# Substitutions in a minibinder against a Nocardioides DUF1801 protein

An isoleucine stands out among the mostly polar and charged helical residues of this site on a DUF1801 domain-containing protein from Nocardioides. A 68-residue minibinder was modelled against this target. All structures and effects described here were computed, and remain plausible predictions without experimental verification.

Target sequence: MSPYTSVDEYVASFPTHVQIELQELRRAVRAAVPIAGERLRRGLPTFTTDGTDFLSVGVGEGHLRLEPLPRRADAELTDAMADFVEDDGLQLPLKKTPYALVGRVAARLATEAGAAPLH

Starting binder sequence: DLLRIAEYYLSGNEDIDKELSREELDEFIEYVKEDGLVDDPYALYFAFRFAQEYPDAAEELYDLFFGQ

Predicted structure:
Amino acid sequence: MSPYTSVDEYVASFPTHVQIELQELRRAVRAAVPIAGERLRRGLPTFTTDGTDFLSVGVGEGHLRLEPLPRRADAELTDAMADFVEDDGLQLPLKKTPYALVGRVAARLATEAGAAPLH
Amino acid sequence: DLLRIAEYYLSGNEDIDKELSREELDEFIEYVKEDGLVDDPYALYFAFRFAQEYPDAAEELYDLFFGQ
């Protein structure tokens, strides 16, 4: 049996400062994608739109990892992500986490996941 | 803010919370100062938890969150 049965239980398993940042990340995603659902997929918090996964969150040493990268992002979003890109995801610092960027990335990914290449 | 703390507490977070240590208290204080989290409801919840566990830190925690 998995030790985590919900995103809430997953979050509660971490040190307090990580819990604070994970809750703030969830708030930023929900503000940008109000219809987003949440579930655990492969042990990780995963946001969904209409049952389709669009963003997964992991916790590393000193950072949060968001996957995947948007397939299409305008120049402004691409520039904002640039310092945080690692392979096919974003490595965001836990200290001074850029939640505005999180919201923008989440909104773009949710759009792509809706199977609507145009907004 | 007190309503948000009560709601967080009543959500059953207590059932999954681990025992808080002095080392975590010190890291928490540093983190709140560095990140400016004095208005964050989750940070305030943990400040309350630490003050209960470590009464000798309660004045410092109060000053951190409310001492302007």

The starting design had no reliably modelled binding mode. Each trial altered the binder and was compared with the baseline, meaning the best design up to that point.

## Trial 1: E24L/D35M

E24L/D35M replaced two acidic residues in binder helix 2, neither with assignable contacts, with hydrophobic ones. The substitutions were predicted to reduce affinity for the target and were discarded. The binder's position remained uncertain, so contacts could not explain the result.

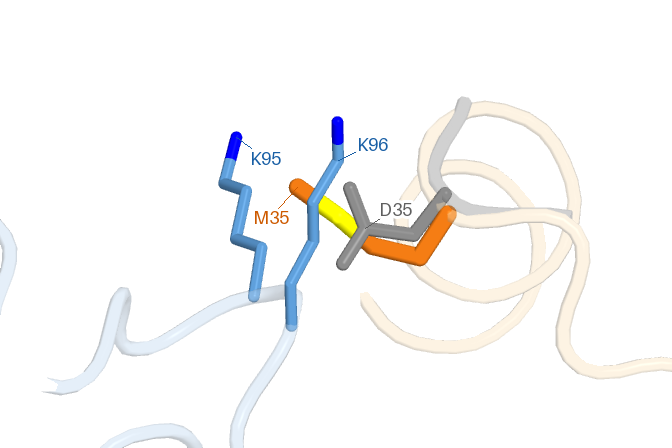
D35M near target Lys95 and Lys96, with the old binder laid onto the new pose (old side chain gray, new side chain orange, target residues blue). Throughout, dashed lines are the polar contacts of just the one model drawn; the discussion ignores those that don't recur across predictions.

## Trial 2: L20Y/Y31L/E34V

L20Y/Y31L/E34V changed binder Leu20 in a loop and Tyr31 and Glu34 in helix 2, none of which had a defined partner. Compared with the baseline, the variant was predicted to lower affinity and was set aside. Again no dependable complex emerged, and no single substitution could be blamed.

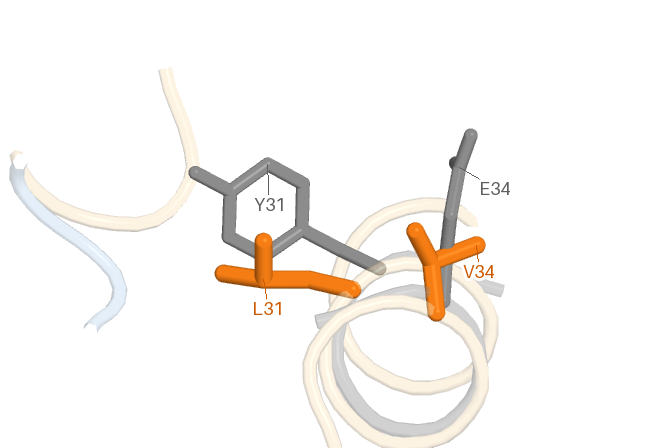
Y31L and E34V, with the old binder laid onto the new pose and no target residue close enough to draw.

## Trial 3: F46L

F46L exchanged an aromatic ring in binder helix 3, with no established contacts, for a smaller branched side chain. In the modelled complex, this was a strongly affinity-enhancing change, and it became the baseline. The binder now adopted a defined position, with Leu46 against target Thr16 and Ile20. Leucine probably fitted the nonpolar surface of these residues while leaving room for its neighbours to reach the target.

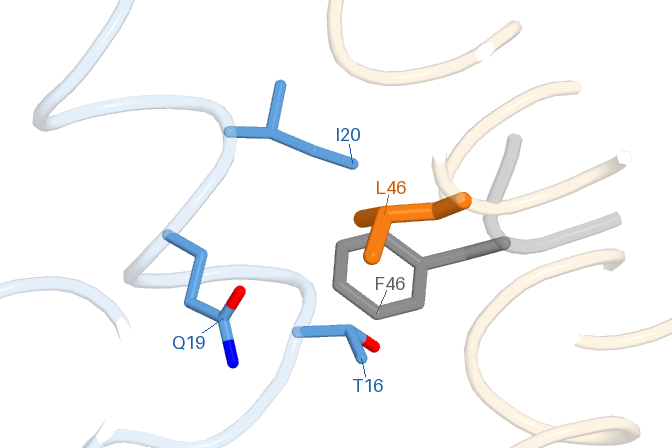
F46L with target Thr16, Gln19 and Ile20.

## Trial 4: Y9E/L46A

Y9E/L46A altered binder Tyr9 in helix 1, which lay against target Gln23 and hydrogen-bonded to Arg27, and binder Leu46, which covered target Thr16 and Ile20. The pair was a large predicted loss for binding and was dropped. The binder could no longer be placed reliably. Alanine may have been too small to fill leucine's space, but the loss of the tyrosine could also have been responsible.

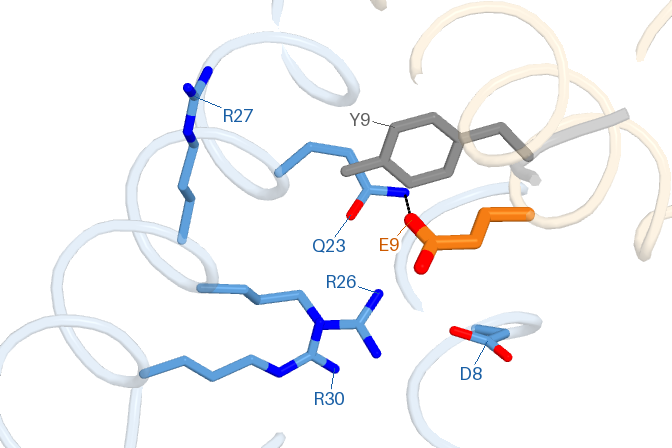
Y9E with target Asp8, Gln23, Arg26, Arg27 and Arg30.

## Trial 5: D40M/Y42H

D40M/Y42H changed binder Asp40, a loop residue that formed a salt bridge with target Arg27 while lying near the like-charged target Glu24. It also changed binder Tyr42 in helix 3, which spanned target Gln19, Ile20 and Gln23 and hydrogen-bonded to Gln19. The substitutions were predicted to reduce affinity sharply and were not retained. The binding mode became uncertain. Methionine cannot form a salt bridge and histidine has less reach than tyrosine, so either could have contributed.

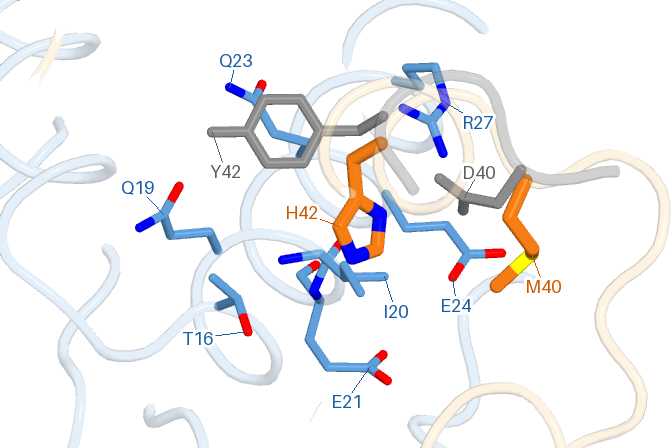
Y42H and D40M near target Gln19, Ile20, Gln23, Glu24 and Arg27, with the variant laid onto the earlier design's pose.

## Trial 6: F28M/F50N

F28M/F50N replaced binder Phe28 in helix 2, which rested on target Ile20, and binder Phe50 in helix 3, which rested on target Thr16. Relative to the baseline, the variant was expected to bind far more weakly and was rejected. No well-defined complex remained. Removing both rings probably eroded the hydrophobic surface facing the target, although their effects could not be separated.

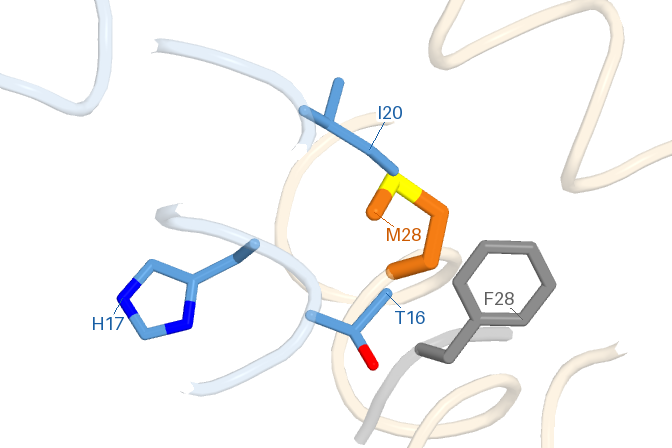
F28M with target Thr16, His17 and Ile20.

## Trial 7: F50Y

F50Y added a hydroxyl to the binder ring that contacted target Thr16. This was an affinity-reducing change in the model, and Phe50 was kept. Tyr50 still met Thr16 but gained no hydrogen bond to the target, and binder Glu24 lost its packing against that threonine. The hydroxyl may have crowded the area without offering anything in return.

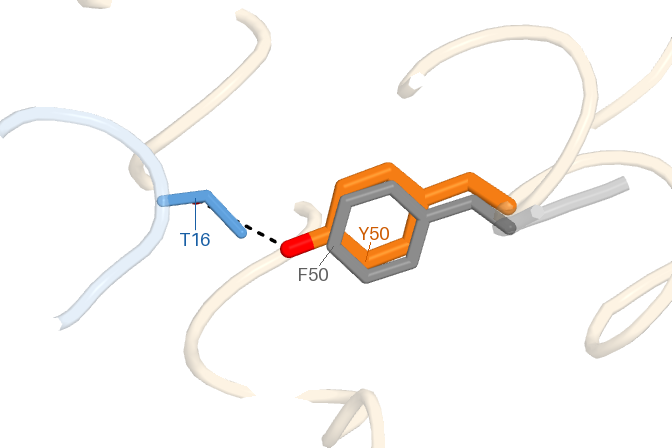
F50Y with target Thr16.

## Trial 8: L20Y

L20Y replaced a binder loop leucine that only grazed target Thr16. It was a predicted gain for binding and was carried forward. Tyr20 lay against Thr16 and hydrogen-bonded to target Gln19, suggesting that its longer side chain could supply both packing and a polar contact. The same substitution had appeared in trial 2, but with two others and in a binder lacking a defined binding mode.

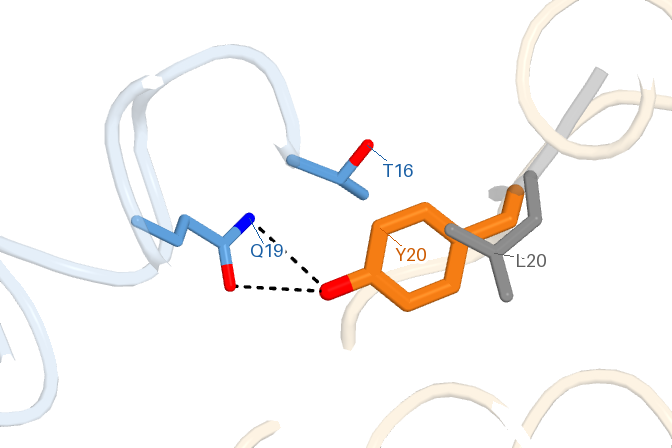
L20Y with target Thr16 and Gln19.

## Trial 9: F28H

F28H put a smaller, polar ring in place of the binder phenylalanine against target Ile20. The substitution was predicted to weaken binding and was discarded. His28 made only marginal contact with target Thr16 and Ile20. Binder Leu37 also lost contact with Ile20, and binder Glu34 lost a salt bridge with target Lys95, although binder Asp35 no longer lay near the like-charged target Glu21. Ile20 appeared to need a large nonpolar partner here, consistent with trial 6.

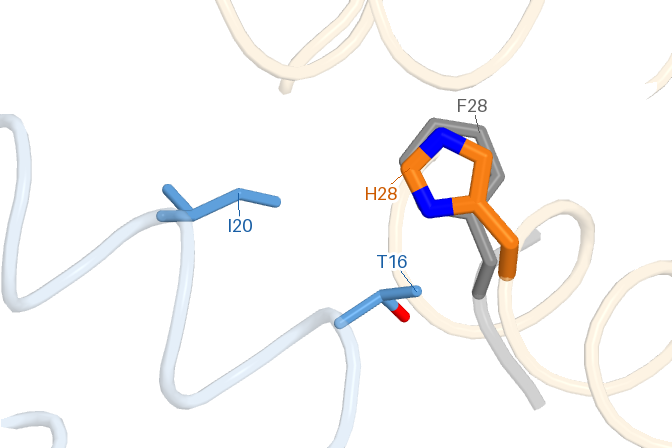
F28H with target Thr16 and Ile20.

## Trial 10: S11E/G12K/E53Q

S11E/G12K/E53Q changed binder Ser11 and Gly12 in helix 1 and Glu53 in helix 3. Only Gly12 had a contact, a faint one with target Asp8. Compared with the baseline, the variant was predicted to enhance affinity and was adopted.

Lys12 lay along Asp8 and formed a salt bridge with it, despite approaching the positive target Arg26. Glu11 and Gln53 made no persistent target contacts, and binder Tyr9 lost its packing against target Gln23. The salt bridge was a plausible explanation, but the trial did not isolate it.

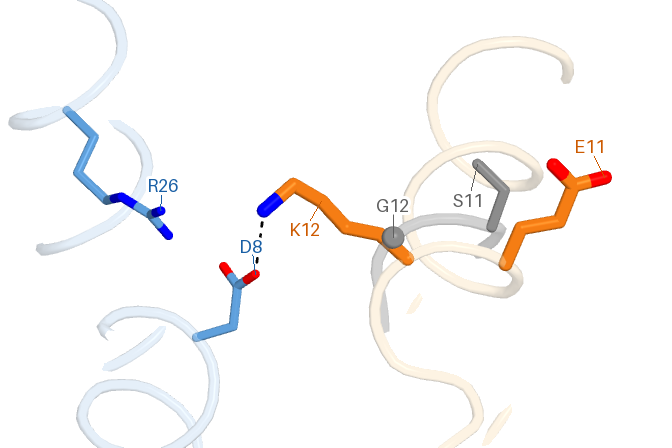
G12K and S11E with target Asp8 and Arg26.

## Trial 11: Y9D/E24R/Y42F

Y9D/E24R/Y42F altered three binder residues. Tyr9 now only brushed target Gln23 and Arg27. Glu24 contacted target Pro15 and Thr16, hydrogen-bonding to the threonine's side chain and backbone. Tyr42 lay across target Gln19, Ile20 and Gln23, with a hydrogen bond to Gln19.

In the computed complex, the combination was strongly affinity-reducing, and it was dropped. The binder's placement became unreliable. Lost hydrogen bonds at positions 24 and 42 were possible causes, as was the missing ring at position 9.

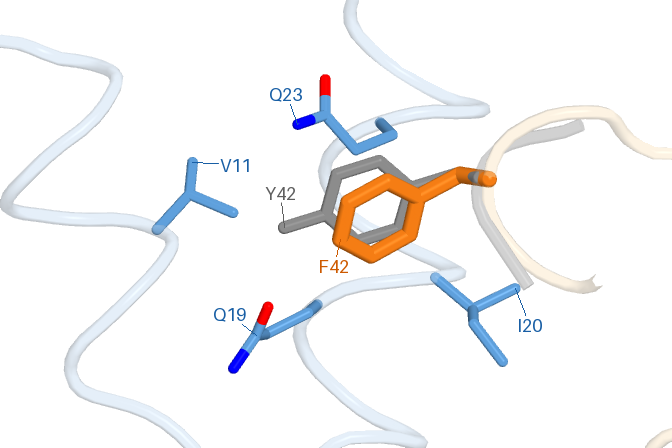
Y42F with target Val11, Gln19, Ile20 and Gln23.

## Trial 12: L10K/D35N

L10K/D35N changed binder Leu10 in helix 1, which had no lasting target contact, and binder Asp35, which formed a salt bridge with target Lys95 but sat near the acidic target Glu21. The pair was a predicted gain for binding and became the baseline.

Neither new residue contacted the target consistently. Binder Tyr9 regained its packing against target Gln23, while binder Tyr31 lost contact with target Ile20. Relief of repulsion from Glu21 may have outweighed the lost salt bridge, though Lys10 could have contributed indirectly.

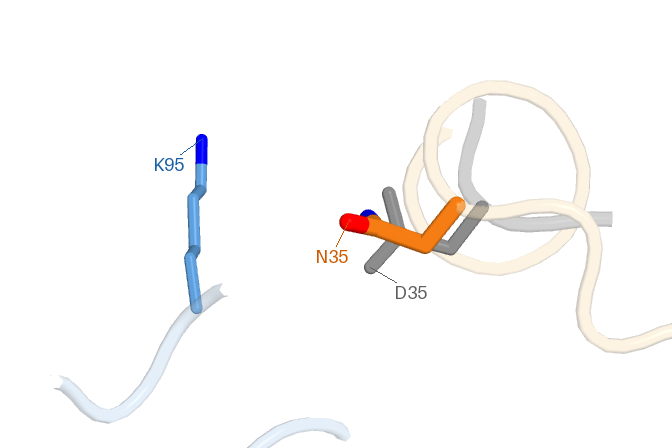
D35N with target Lys95.

## Trial 13: K12Y

K12Y replaced the binder lysine that paired with target Asp8 and lay close to target Arg26. The substitution was predicted to reduce affinity, and Lys12 was kept. Tyr12 scarcely reached Asp8 and could not form a salt bridge. Attraction to Asp8 therefore seemed to matter more than repulsion from Arg26.

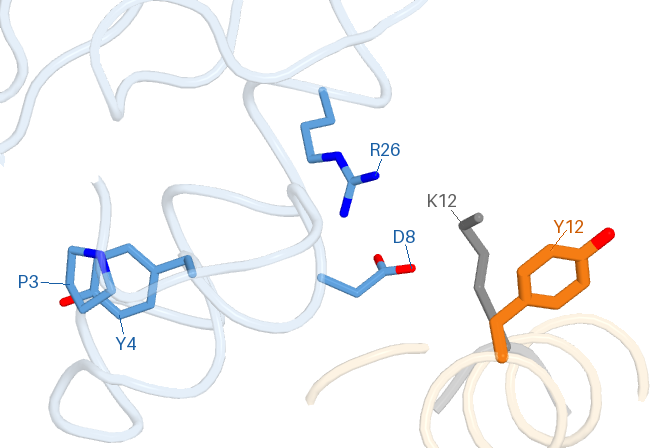
K12Y with target Pro3, Tyr4, Asp8 and Arg26.

## Trial 14: Y9R

Y9R placed a positive charge where binder Tyr9 contacted target Gln23 and hydrogen-bonded to Arg27. Against the baseline, it was predicted to lower affinity greatly and was rejected. The complex lost its defined arrangement. Repulsion from Arg27 was possible, but acidic replacements had also fared poorly in the combinations of trials 4 and 11. A need for the neutral aromatic side chain would fit all three results.

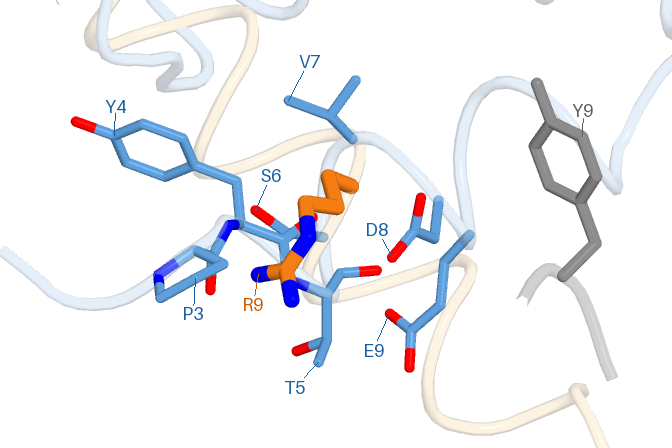
Y9R near target Pro3 through Glu9, with the variant laid onto the earlier design's pose.

## Trial 15: K18V/E19R/L46F

K18V/E19R/L46F changed two binder loop residues and restored the original phenylalanine in helix 3. Lys18 had hydrogen-bonded to the backbone of target Ala12 and Phe14, Glu19 had no stable contact, and Leu46 had rested on target Thr16 and Ile20. The variant was a strongly affinity-reducing change in the model and was discarded.

Val18 only skimmed Ala12, and Arg19 found no steady partner. Phe46 contacted target Thr16, Gln19 and Ile20, but binder Pro41 and Ala43 lost their contacts with target Arg27 and Ile20, respectively. The bulkier ring may have displaced helix 3, in keeping with trial 3, although the lost backbone hydrogen bonds could also have mattered.

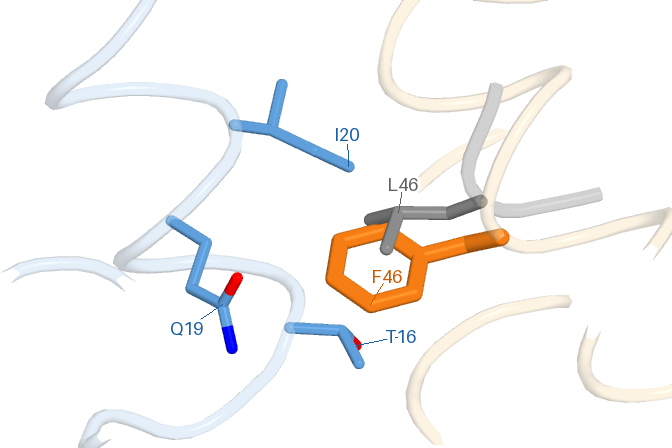
L46F with target Thr16, Gln19 and Ile20.

## Trial 16: E24R

E24R reversed the charge of binder Glu24, which lay against target Thr16 and hydrogen-bonded to its side chain and backbone. It was a large predicted loss for binding and was not kept. Arg24 made only glancing contact with target Pro15 and Thr16. Binder Lys18 lost its hydrogen bond to the target Phe14 backbone, while binder Tyr31 gained contact with target Lys95. A carboxylate can accept hydrogen bonds from both the hydroxyl and backbone amide of a threonine, a role that arginine probably could not fill.

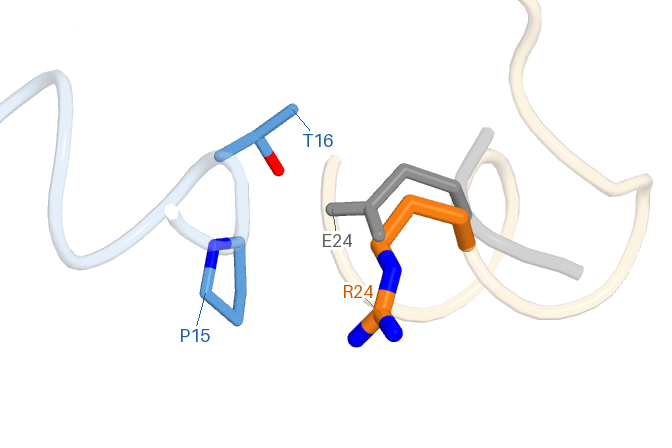
E24R with target Pro15 and Thr16.

## Trial 17: Y42V

Y42V shortened the binder side chain that covered target Gln19, Ile20 and Gln23 and hydrogen-bonded to Gln19. The substitution was predicted to reduce affinity markedly and was discarded.

Val42 contacted target Ile20, Gln23 and Glu24 but no longer reached Gln19. Binder Tyr31 regained contact with Ile20, whereas target Arg27 lost its hydrogen bond with binder Tyr9, its salt bridge with Asp40 and its packing with Pro41. Tyrosine's length and hydroxyl may have held this region in register, which would also fit the variants containing histidine or phenylalanine here.

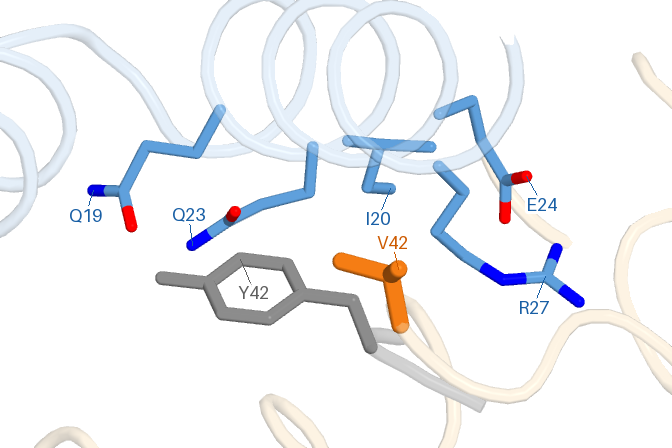
Y42V with target Gln19, Ile20, Gln23, Glu24 and Arg27.

## The final design and the target's preferences

The best design came from trial 12 and carried L10K/S11E/G12K/L20Y/D35N/F46L/E53Q. It was predicted to bind far better than the starting design, with a confidently modelled interface.

Final binder sequence: DLLRIAEYYKEKNEDIDKEYSREELDEFIEYVKENGLVDDPYALYLAFRFAQQYPDAAEELYDLFFGQ

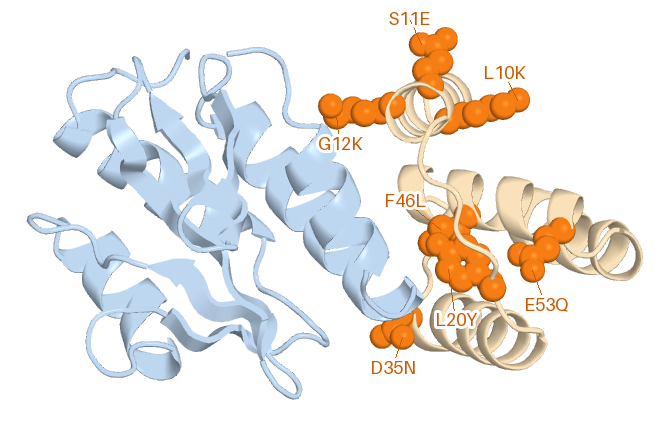
The whole final complex, with the target pale blue, the binder pale orange and side chains that differ from the start shown as orange spheres.

The predictions favored a nonpolar cover over target Thr16 and Ile20. Binder position 46 suited leucine, and positions 28 and 50 suited phenylalanine. Binder Leu37 and Ala43 also contacted Ile20 but were never varied.

Around this core, the predictions favored specific polar partners on the binder: Glu24 for target Thr16, Tyr20 and Tyr42 for target Gln19, Tyr9 for target Gln23 and Arg27, and Lys12 for target Asp8. Binder Asp40 paired with target Arg27, Lys18 with the target backbone at Ala12 and Phe14, and Tyr31 with target His17 and Glu21, although none of these three was tested alone. A neutral residue at binder position 35, where aspartate had neared target Glu21, was tentatively preferred.

The predictions argued against phenylalanine at binder position 46, more polar rings at 28 or 50, arginine at 9 or 24, tyrosine at 12, and a short side chain at 42.